Minibinder variants against endoribonuclease YbeY

The target is endoribonuclease YbeY from Bacillota: MEIIISSFDDSPVPASVTKVISSVLAMAAEVYQLTPGHEVSVTLADNQYIQELNREYRGKDRPTDVLSFALNEGDEPEILAGPDGIATLLGDIIISLEMAESQAREYGHSLERELAYLTVHGMLHLLGYDHEEAAEKILMRQEEESILSRLDIVRQE

The starting binder is: SRHAANLTPGGRQELPDEFGERRLAKFKLLQKARRERRGEGEEDAPSDAEARRMLLELMAAQAN

This is the structural model for those sequences.
Amino acid sequence: MEIIISSFDDSPVPASVTKVISSVLAMAAEVYQLTPGHEVSVTLADNQYIQELNREYRGKDRPTDVLSFALNEGDEPEILAGPDGIATLLGDIIISLEMAESQAREYGHSLERELAYLTVHGMLHLLGYDHEEAAEKILMRQEEESILSRLDIVRQE
Amino acid sequence: SRHAANLTPGGRQELPDEFGERRLAKFKLLQKARRERRGEGEEDAPSDAEARRMLLELMAAQAN
């Protein structure tokens, strides 16, 4: 799977941030058997920029920690295993680095652990997981914990 | 530590409209690949206005 990581303002992304996000997405690609032709984009932002996206595209005028914009409607499962995977664009994950930093401090764990969680959460949304219902929330959390545990990223605060 | 967009000496902030246009370009590329996989041609392609409406509906329907 191709992984593109950038900043909304073209500033350099710290290597530690790139490393943790890449590791999570590479593990997800392995778990879900995503071919090299799949692509995911991650954009690091601040609270103001992610709030502007949230307002513009979701009708919610507030910052959030992560937004996911899938390019698939979840009705094309062959794309996940497709032989022509070079045109398989999963979509965009937007993470507020500002909110991730404040949440890590509040929860008493590392920024890297917070970014890993937000990245896997965003990736599962791109793959069509949902959490509207209680059963869906449980399933999604189990999948998130499965990926994070494979990377030895655990809730050890 | 780095500054917000009102002072961007080394880079240019991507505006929300530019984000939307970048997504539209990717969406059209994906739709083209899907048409080719189905054996369809460019006559089956949506117009730019149609593609934009389809993408906006997709983005509005998705959860956070």
């Amino acid at each position: 799977m191709e992984i593109i990581i950038s900043s909304f303002d073209d500033s350099p992304v710290p290597a530690s941030v790139t490393k943790v996000i890449s590791s999570v997405l590479a593990m997800a690609a392995e778990v879900y058997q995503l071919t090299p032709g799949h692509e995911v984009s991650v954009t690091l932002a601040d609270n103001q920029y992610i709030q502007e996206l949230n307002r513009e595209y979701r009708g919610k005028d507030r910052p959030t920690d992560v937004l996911s914009f899938a390019l698939n409607e979840g009705d094309e499962p062959e794309i996940l295993a497709g032989p022509d995977g070079i045109a398989t664009l999963l979509g965009d994950i937007i993470i507020s680095l500002e909110m991730a930093e404040s949440q890590a401090r509040e929860y008493g764990h590392s920024l890297e652990r917070e970014l890993a969680y937000l990245t896997v959460h965003g990736m599962l949304h791109l793959l069509g997981y949902d959490h509207e219902e209680a059963a869906e929330k449980i399933l999604m959390r189990q999948e998130e914990e499965s990926i994070l545990s494979r990377l030895d990223i655990v809730r050890q605060e | 530590s780095r500054h917000a967009a009102n002072l961007t000496p080394g880079g240019r902030q991507e505006l929300p409209d530019e984000f939307g246009e970048r997504r539209l370009a990717k969406f059209k590329l994906l739709q083209k690949a899907r048409r080719e996989r189905r054996g369809e041609g460019e006559e089956d392609a949506p117009s730019d206005a149609e593609a934009r409406r389809m993408l906006l509906e997709l983005m509005a329907a998705q959860a956070n």

All structures and binding effects here are computed predictions, not measurements.

1. Tried Gly20→Phe and Ala60→Arg in the binder; binding to the target rises, per model. Gly20, in helix 1, offered only a backbone hydrogen bond to target Tyr57, whereas Phe20 packs against that residue. In helix 2, Ala60 only grazed the same tyrosine, while Arg60 rests on it and forms a salt bridge with target Glu56. Covering the aromatic ring from both helices plausibly helps, though this variant cannot divide the credit. It becomes the parent, the design on which further mutations are made.

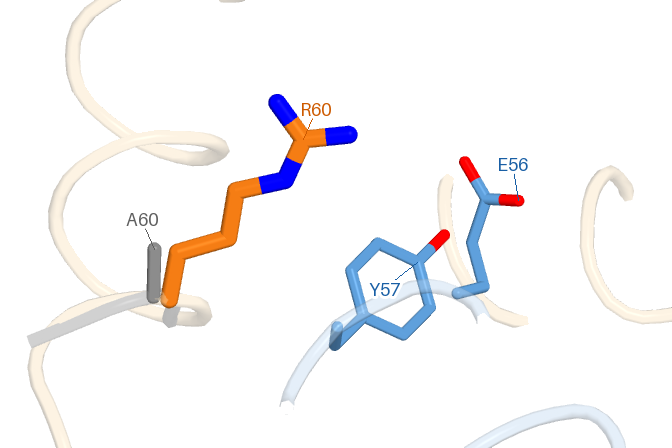
Ala60→Arg with target Glu56 and Tyr57, showing the old side chain in gray, the new one in orange and target residues in blue. Throughout, dashed lines are the polar contacts of just the one model drawn; the text follows the consensus of the predictions, so the two can differ.

2. With Gln13→Arg and Phe19→Arg, the variant is predicted to fall far behind the parent. No reliable bound arrangement emerges, so there are no new contacts to read. In the parent, Gln13 leans on target Phe8, and Phe19 sits among target Leu53, Phe69, Asp92 and Ile94. Putting a charge into that mostly nonpolar patch is the likelier problem, although Arg13 may contribute. Neither mutation is kept.

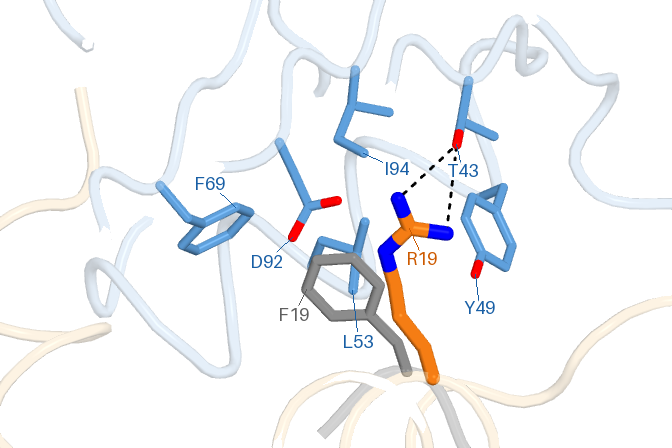
Phe19→Arg with target residues including Leu53, Phe69, Asp92 and Ile94.

3. Arg38→Tyr with Met59→Ser makes predicted binding weaker. Position 38 has no lasting target contact with either side chain. Met59, in helix 2, spans target Tyr57 and Phe69; serine keeps the Tyr57 contact and a backbone hydrogen bond to target Arg58 but no longer reaches Phe69. That lost nonpolar packing is a reasonable explanation, and binder Arg60 also loses its salt bridge. The parent stays.

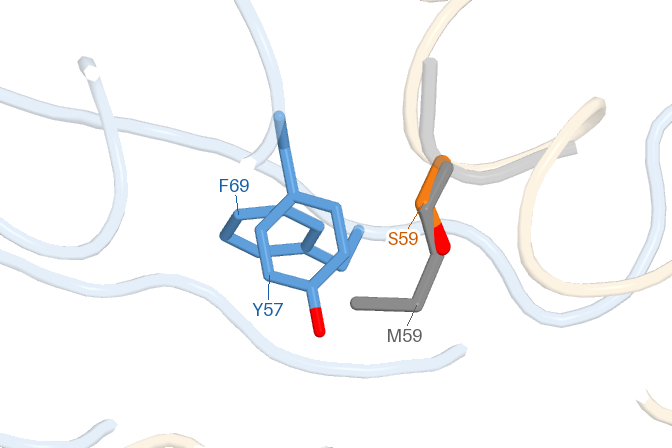
Met59→Ser with target Tyr57 and Phe69.

4. Tried Phe19→Trp and Ala63→Ile; binding holds roughly steady, per model. Trp19 retains the phenylalanine's contacts and adds target Tyr57. Near the binder's C-terminus, Ile63 packs against target Asp130 and Glu132, which alanine only brushed. Meanwhile, binder Arg60 loses its hold on target Glu56 and Tyr57. The site around position 19 seems to accept a larger ring, but the pair brings no net benefit and is dropped.

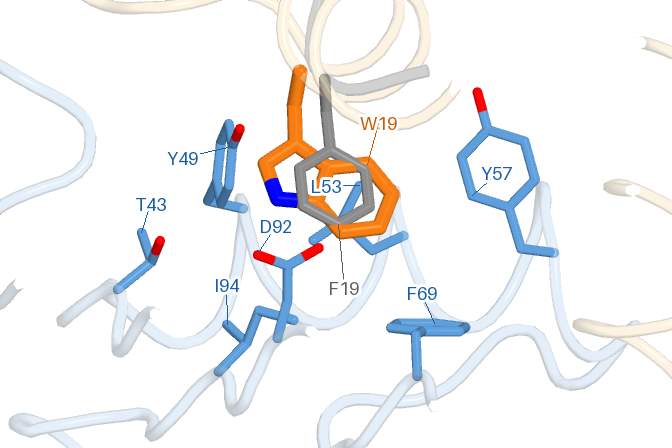
Phe19→Trp with target residues including Leu53, Tyr57, Phe69 and Ile94.

5. The pair Arg12→Gln and Leu29→Phe is predicted to underperform the parent. Arg12 lies just within reach of target Phe8, Asp9 and Asp10, and Gln12 makes no steady contact. Phe29 only skims target Leu89, where leucine had no regular partner. Removing a positive charge near two aspartates could cost something, but such faint contacts do not really explain the result. Both mutations are discarded.

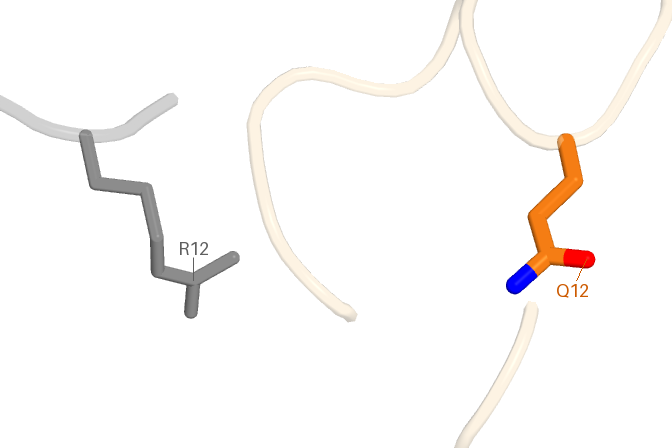
Arg12→Gln, with the old binder overlaid on the new pose and no target residue near enough to draw.

6. Pro16→Val makes predicted binding much stronger. Pro16 packed on target Leu53, while Val16 packs on target Tyr49 and Glu52. Nearby, binder Arg12 gains a salt bridge to target Asp46 and a hydrogen bond to Gln48, and the backbone of binder Ala4 bonds to target Asp9. Proline lacks the amide hydrogen that a helix uses, so replacing it may let this end of helix 1 settle against the target. This single mutation owns the gain, and the variant becomes the parent.

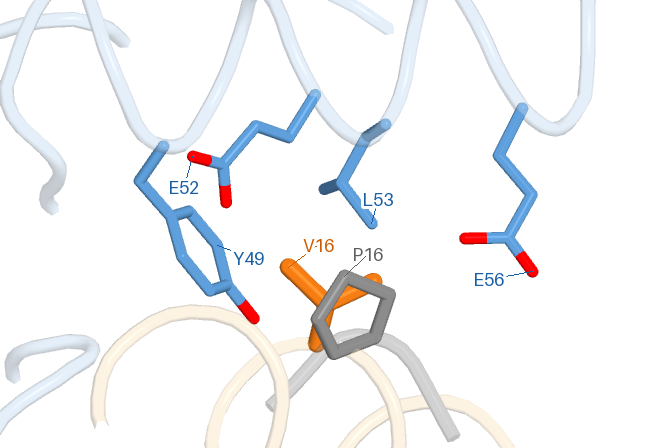
Pro16→Val with target Tyr49, Glu52, Leu53 and Glu56.

7. Tried Arg12→Gln and Phe20→Leu; binding drops, per model. Arg12 now has more to lose: glutamine gives up the links to target Asp46 and Gln48 and lies against target Glu52 instead. Leu20 still touches target Tyr57, though without an aromatic face, and binder Val16 shifts away from target Tyr49. Either mutation could be responsible, but both variants carrying Gln12 have done worse, which suggests that the arginine matters. The parent is unchanged.

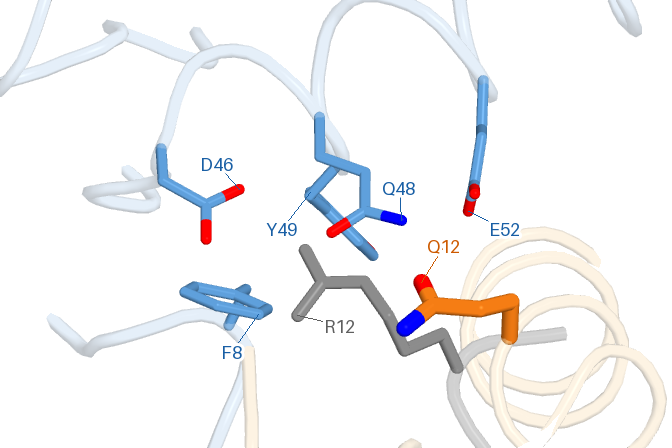
Arg12→Gln with target Phe8, Asp46, Gln48, Tyr49 and Glu52.

8. On its own, Arg60→Ala is predicted to match the parent. By this stage Arg60 packs on target Tyr57 without the salt bridge to Glu56. Alanine makes only glancing contact with target Tyr57 and Arg58, and binder Gln13 picks up a hydrogen bond to target Glu56. The arginine therefore looks dispensable here, which indirectly points to Phe20 as the more useful mutation in variant 1. With nothing gained, Arg60 stays.

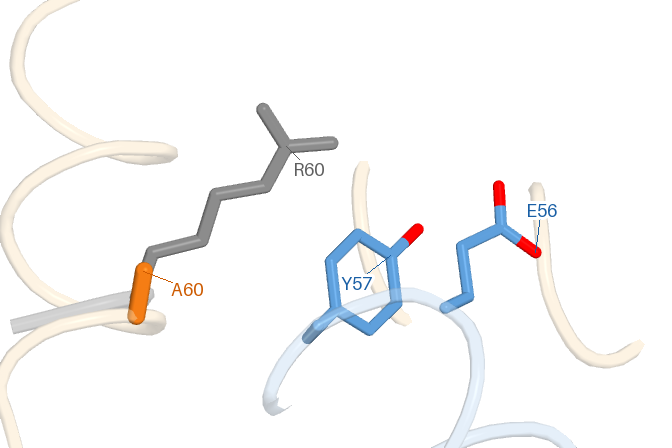
Arg60→Ala with target Glu56 and Tyr57.

9. Phe19→Tyr leaves predicted binding about the same. The ring keeps its contacts with target Leu53, Phe69, Asp92 and Ile94, and tyrosine adds a hydrogen bond to Asp92. Binder Arg12 also trades target Asp46 and Gln48 for a salt bridge with Glu52. A new hydrogen bond often does little more than repay the water it displaces, which may be the case here. Phe19 is retained.

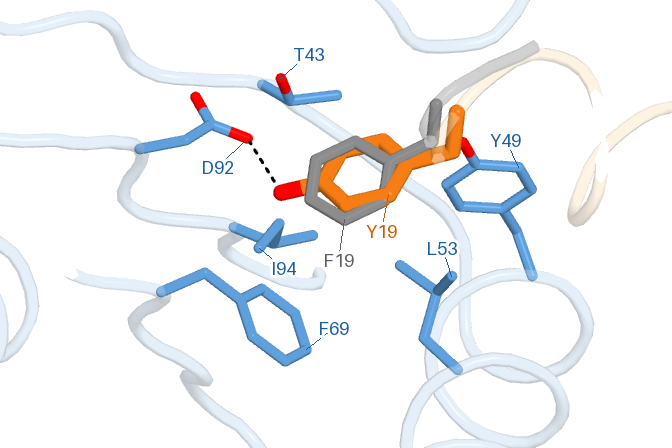
Phe19→Tyr with target residues including Leu53, Phe69, Asp92 and Ile94.

10. Tried Met59→Tyr and Gln62→Glu; binding drops sharply, per model. Tyr59 loses methionine's contacts with target Tyr57, Arg58 and Phe69 and only grazes Ala70. In the binder's tail, Gln62 hydrogen-bonded to target Arg58 and the Ala70 backbone while packing on Phe69 and Ala70. Glu62 is left with Arg58 alone, now through a salt bridge. One charge pair apparently cannot replace the fit lost at both positions, and neither mutation is kept.

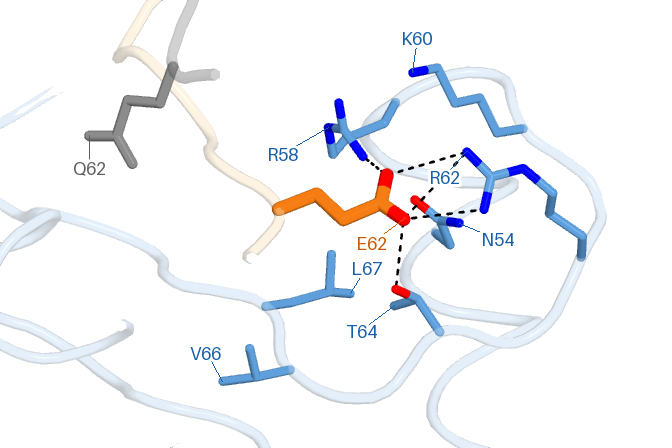
Gln62→Glu, with the old binder overlaid on the new pose and target residues including Asn54, Arg58, Val66 and Leu67.

11. The combination of Arg12→Lys and Met59→Phe is predicted to trail the parent by a wide margin. Lys12 keeps the salt bridge to target Asp46 and packs on target Phe8, Gln48 and Tyr49, but loses the Gln48 hydrogen bond. Phe59 still touches target Tyr57 and Phe69 but loses the backbone bond to Arg58, and binder Arg23 loses its bond to the Phe69 backbone. A rigid ring may fit poorly where flexible methionine sits, though Lys12 could share the blame. The parent stays.

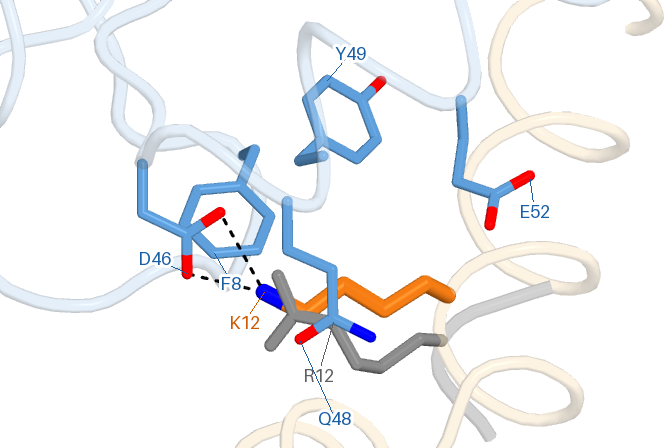
Arg12→Lys with target Phe8, Asp46, Gln48, Tyr49 and Glu52.

12. Val16→Trp with Leu56→Tyr makes predicted binding weaker. Trp16 keeps target Glu52 but loses Tyr49. In helix 2, Tyr56 retains leucine's contact with target Tyr57 and adds packing and a hydrogen bond with target Glu56. Elsewhere, binder Leu15 comes off target Tyr49 and binder Phe20 comes off target Tyr57. The added bulk seems to displace neighbors that were already well placed, so this pair is dropped.

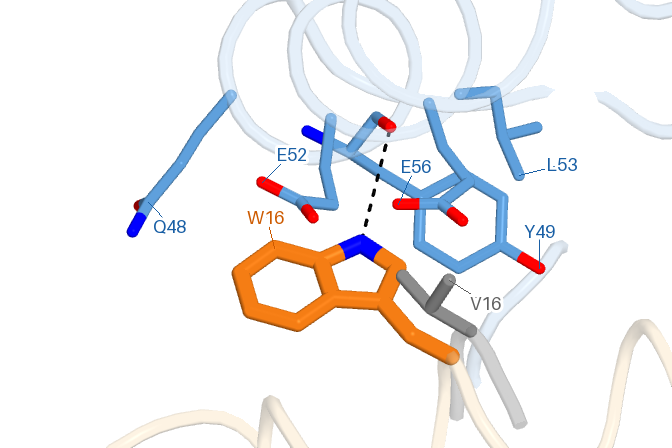
Val16→Trp with target Gln48, Tyr49, Glu52, Leu53 and Glu56.

13. Tried Arg23→Leu and Gln62→Met; binding holds about level, per model. Arg23, in helix 1, formed a salt bridge with target Asp92 and hydrogen bonds to the backbone of target Phe69 and Ala70. Leu23 simply packs on target Phe69 and Leu71, and binder Lys26 takes over the salt bridge. Met62 packs on target Arg58, Phe69 and Ala70 without glutamine's hydrogen bonds. Those polar links appear replaceable, unless the two mutations offset each other. Neither is carried forward.

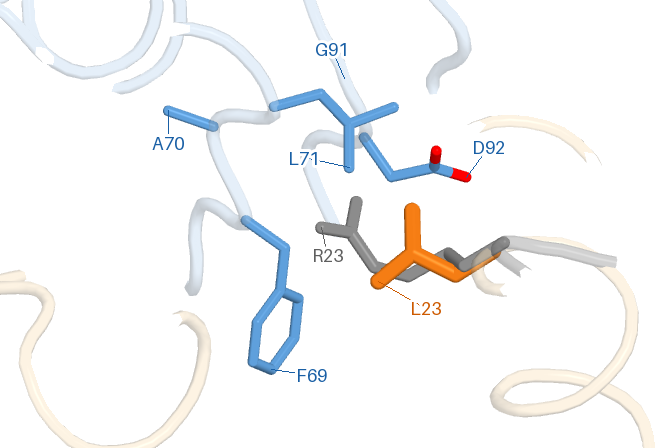
Arg23→Leu with target Phe69, Ala70, Leu71, Gly91 and Asp92.

14. With Leu29→Val and Arg60→Ala, the variant is predicted to perform much like the parent. Val29 only brushes target Leu89, while leucine had no stable contact. Ala60 again gives up most of the packing on target Tyr57, and binder Gln13 again bonds to target Glu56. This agrees with variant 8 and suggests that position 29 contributes little. The parent is kept.

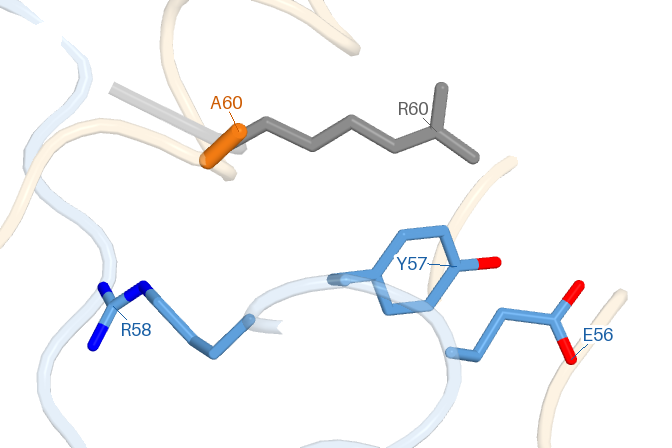
Arg60→Ala with target Glu56, Tyr57 and Arg58.

15. Gly10→Ala with Arg23→Met makes predicted binding stronger. Position 10 has no steady target contact either way, but alanine generally favors a helix more than glycine does. Met23 gives up arginine's polar bonds yet keeps its packing on target Phe69, Leu71 and Asp92, the last of which Leu23 missed. Binder Lys26 again supplies the salt bridge to Asp92. A steadier helix, a better nonpolar fit or both could account for the gain, and this variant becomes the parent.

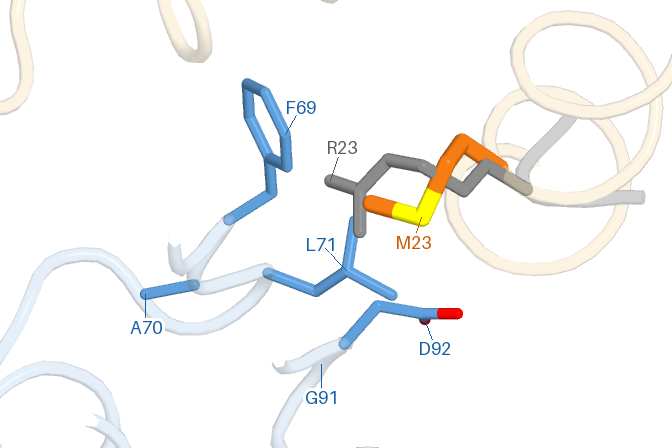
Arg23→Met with target Phe69, Ala70, Leu71, Gly91 and Asp92.

16. Tried Arg37→Ala and Glu40→Gln; binding barely moves, per model. Shortening Arg37, late in helix 1, removes its packing on target Ile79, while binder Arg34 gains a hydrogen bond to target Asn72 and a salt bridge to Glu76. Loop position 40 has no lasting contact before or after. This edge of the interface seems able to swap partners at little cost. The mutations are not kept.

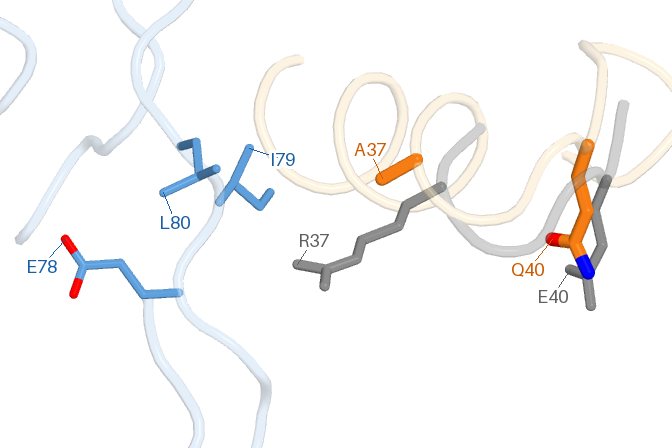
Arg37→Ala and Glu40→Gln with target Glu78, Ile79 and Leu80.

17. The pair Glu40→Gln and Asp44→Gln is predicted to tie with the parent. Both positions lie in the loop between the helices, and neither holds on to the target in either form. Binder Glu36 is no longer close to the like charge of target Asp84, with no evident benefit. Removing these two negative charges seems to matter little, even with an acidic target surface, and the parent stays.

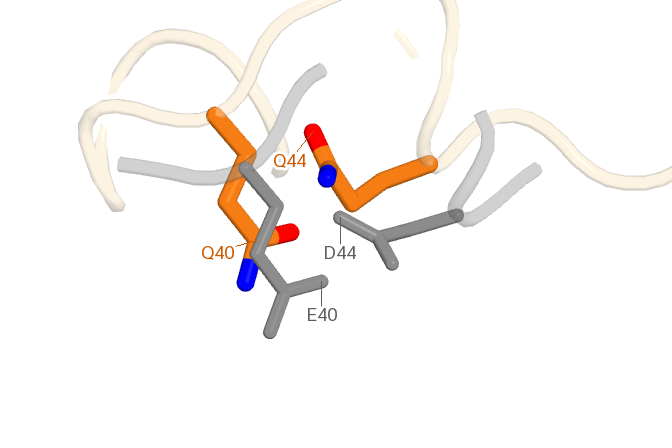
Glu40→Gln and Asp44→Gln, with no target residue near enough to draw.

The best design overall is variant 15, which carries Gly10→Ala, Pro16→Val, Gly20→Phe, Arg23→Met and Ala60→Arg. It has a confidently modelled interface and is predicted to bind much better than the starting design.

Its sequence is: SRHAANLTPAGRQELVDEFFERMLAKFKLLQKARRERRGEGEEDAPSDAEARRMLLELMRAQAN

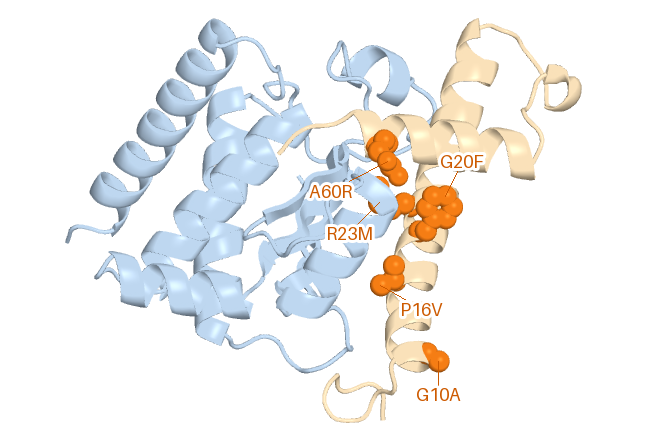
The whole final complex, with the target in pale blue, the binder in pale orange and side chains that differ from the start as orange spheres.

For this target, the predictions favor a largely nonpolar face on helix 1. Binder position 16 suits a compact residue such as valine against target Tyr49, Glu52 and Leu53, and this is the clearest single gain. Position 19 suits an aromatic ring among target Leu53, Phe69 and Ile94, with phenylalanine, tyrosine and tryptophan faring similarly. Phe20 covers target Tyr57, while Met23, Phe27 and Leu30 gather around target Leu71. From helix 2, the flexible Met59 spans target Tyr57 and Phe69, and a neutral glutamine or methionine at position 62 lies against target Phe69 and Ala70.

Positive charges are favored beside that face, with binder Arg12 pairing with target Asp46 and binder Lys26 with target Asp92. Binder positions 37, 40, 44 and 60 appear tolerant of the changes tried. The predictions argue against proline at 16 and, less firmly because these came in pairs, against tryptophan at 16, arginine at 19, serine or aromatic rings at 59, glutamate at 62 and replacing Arg12.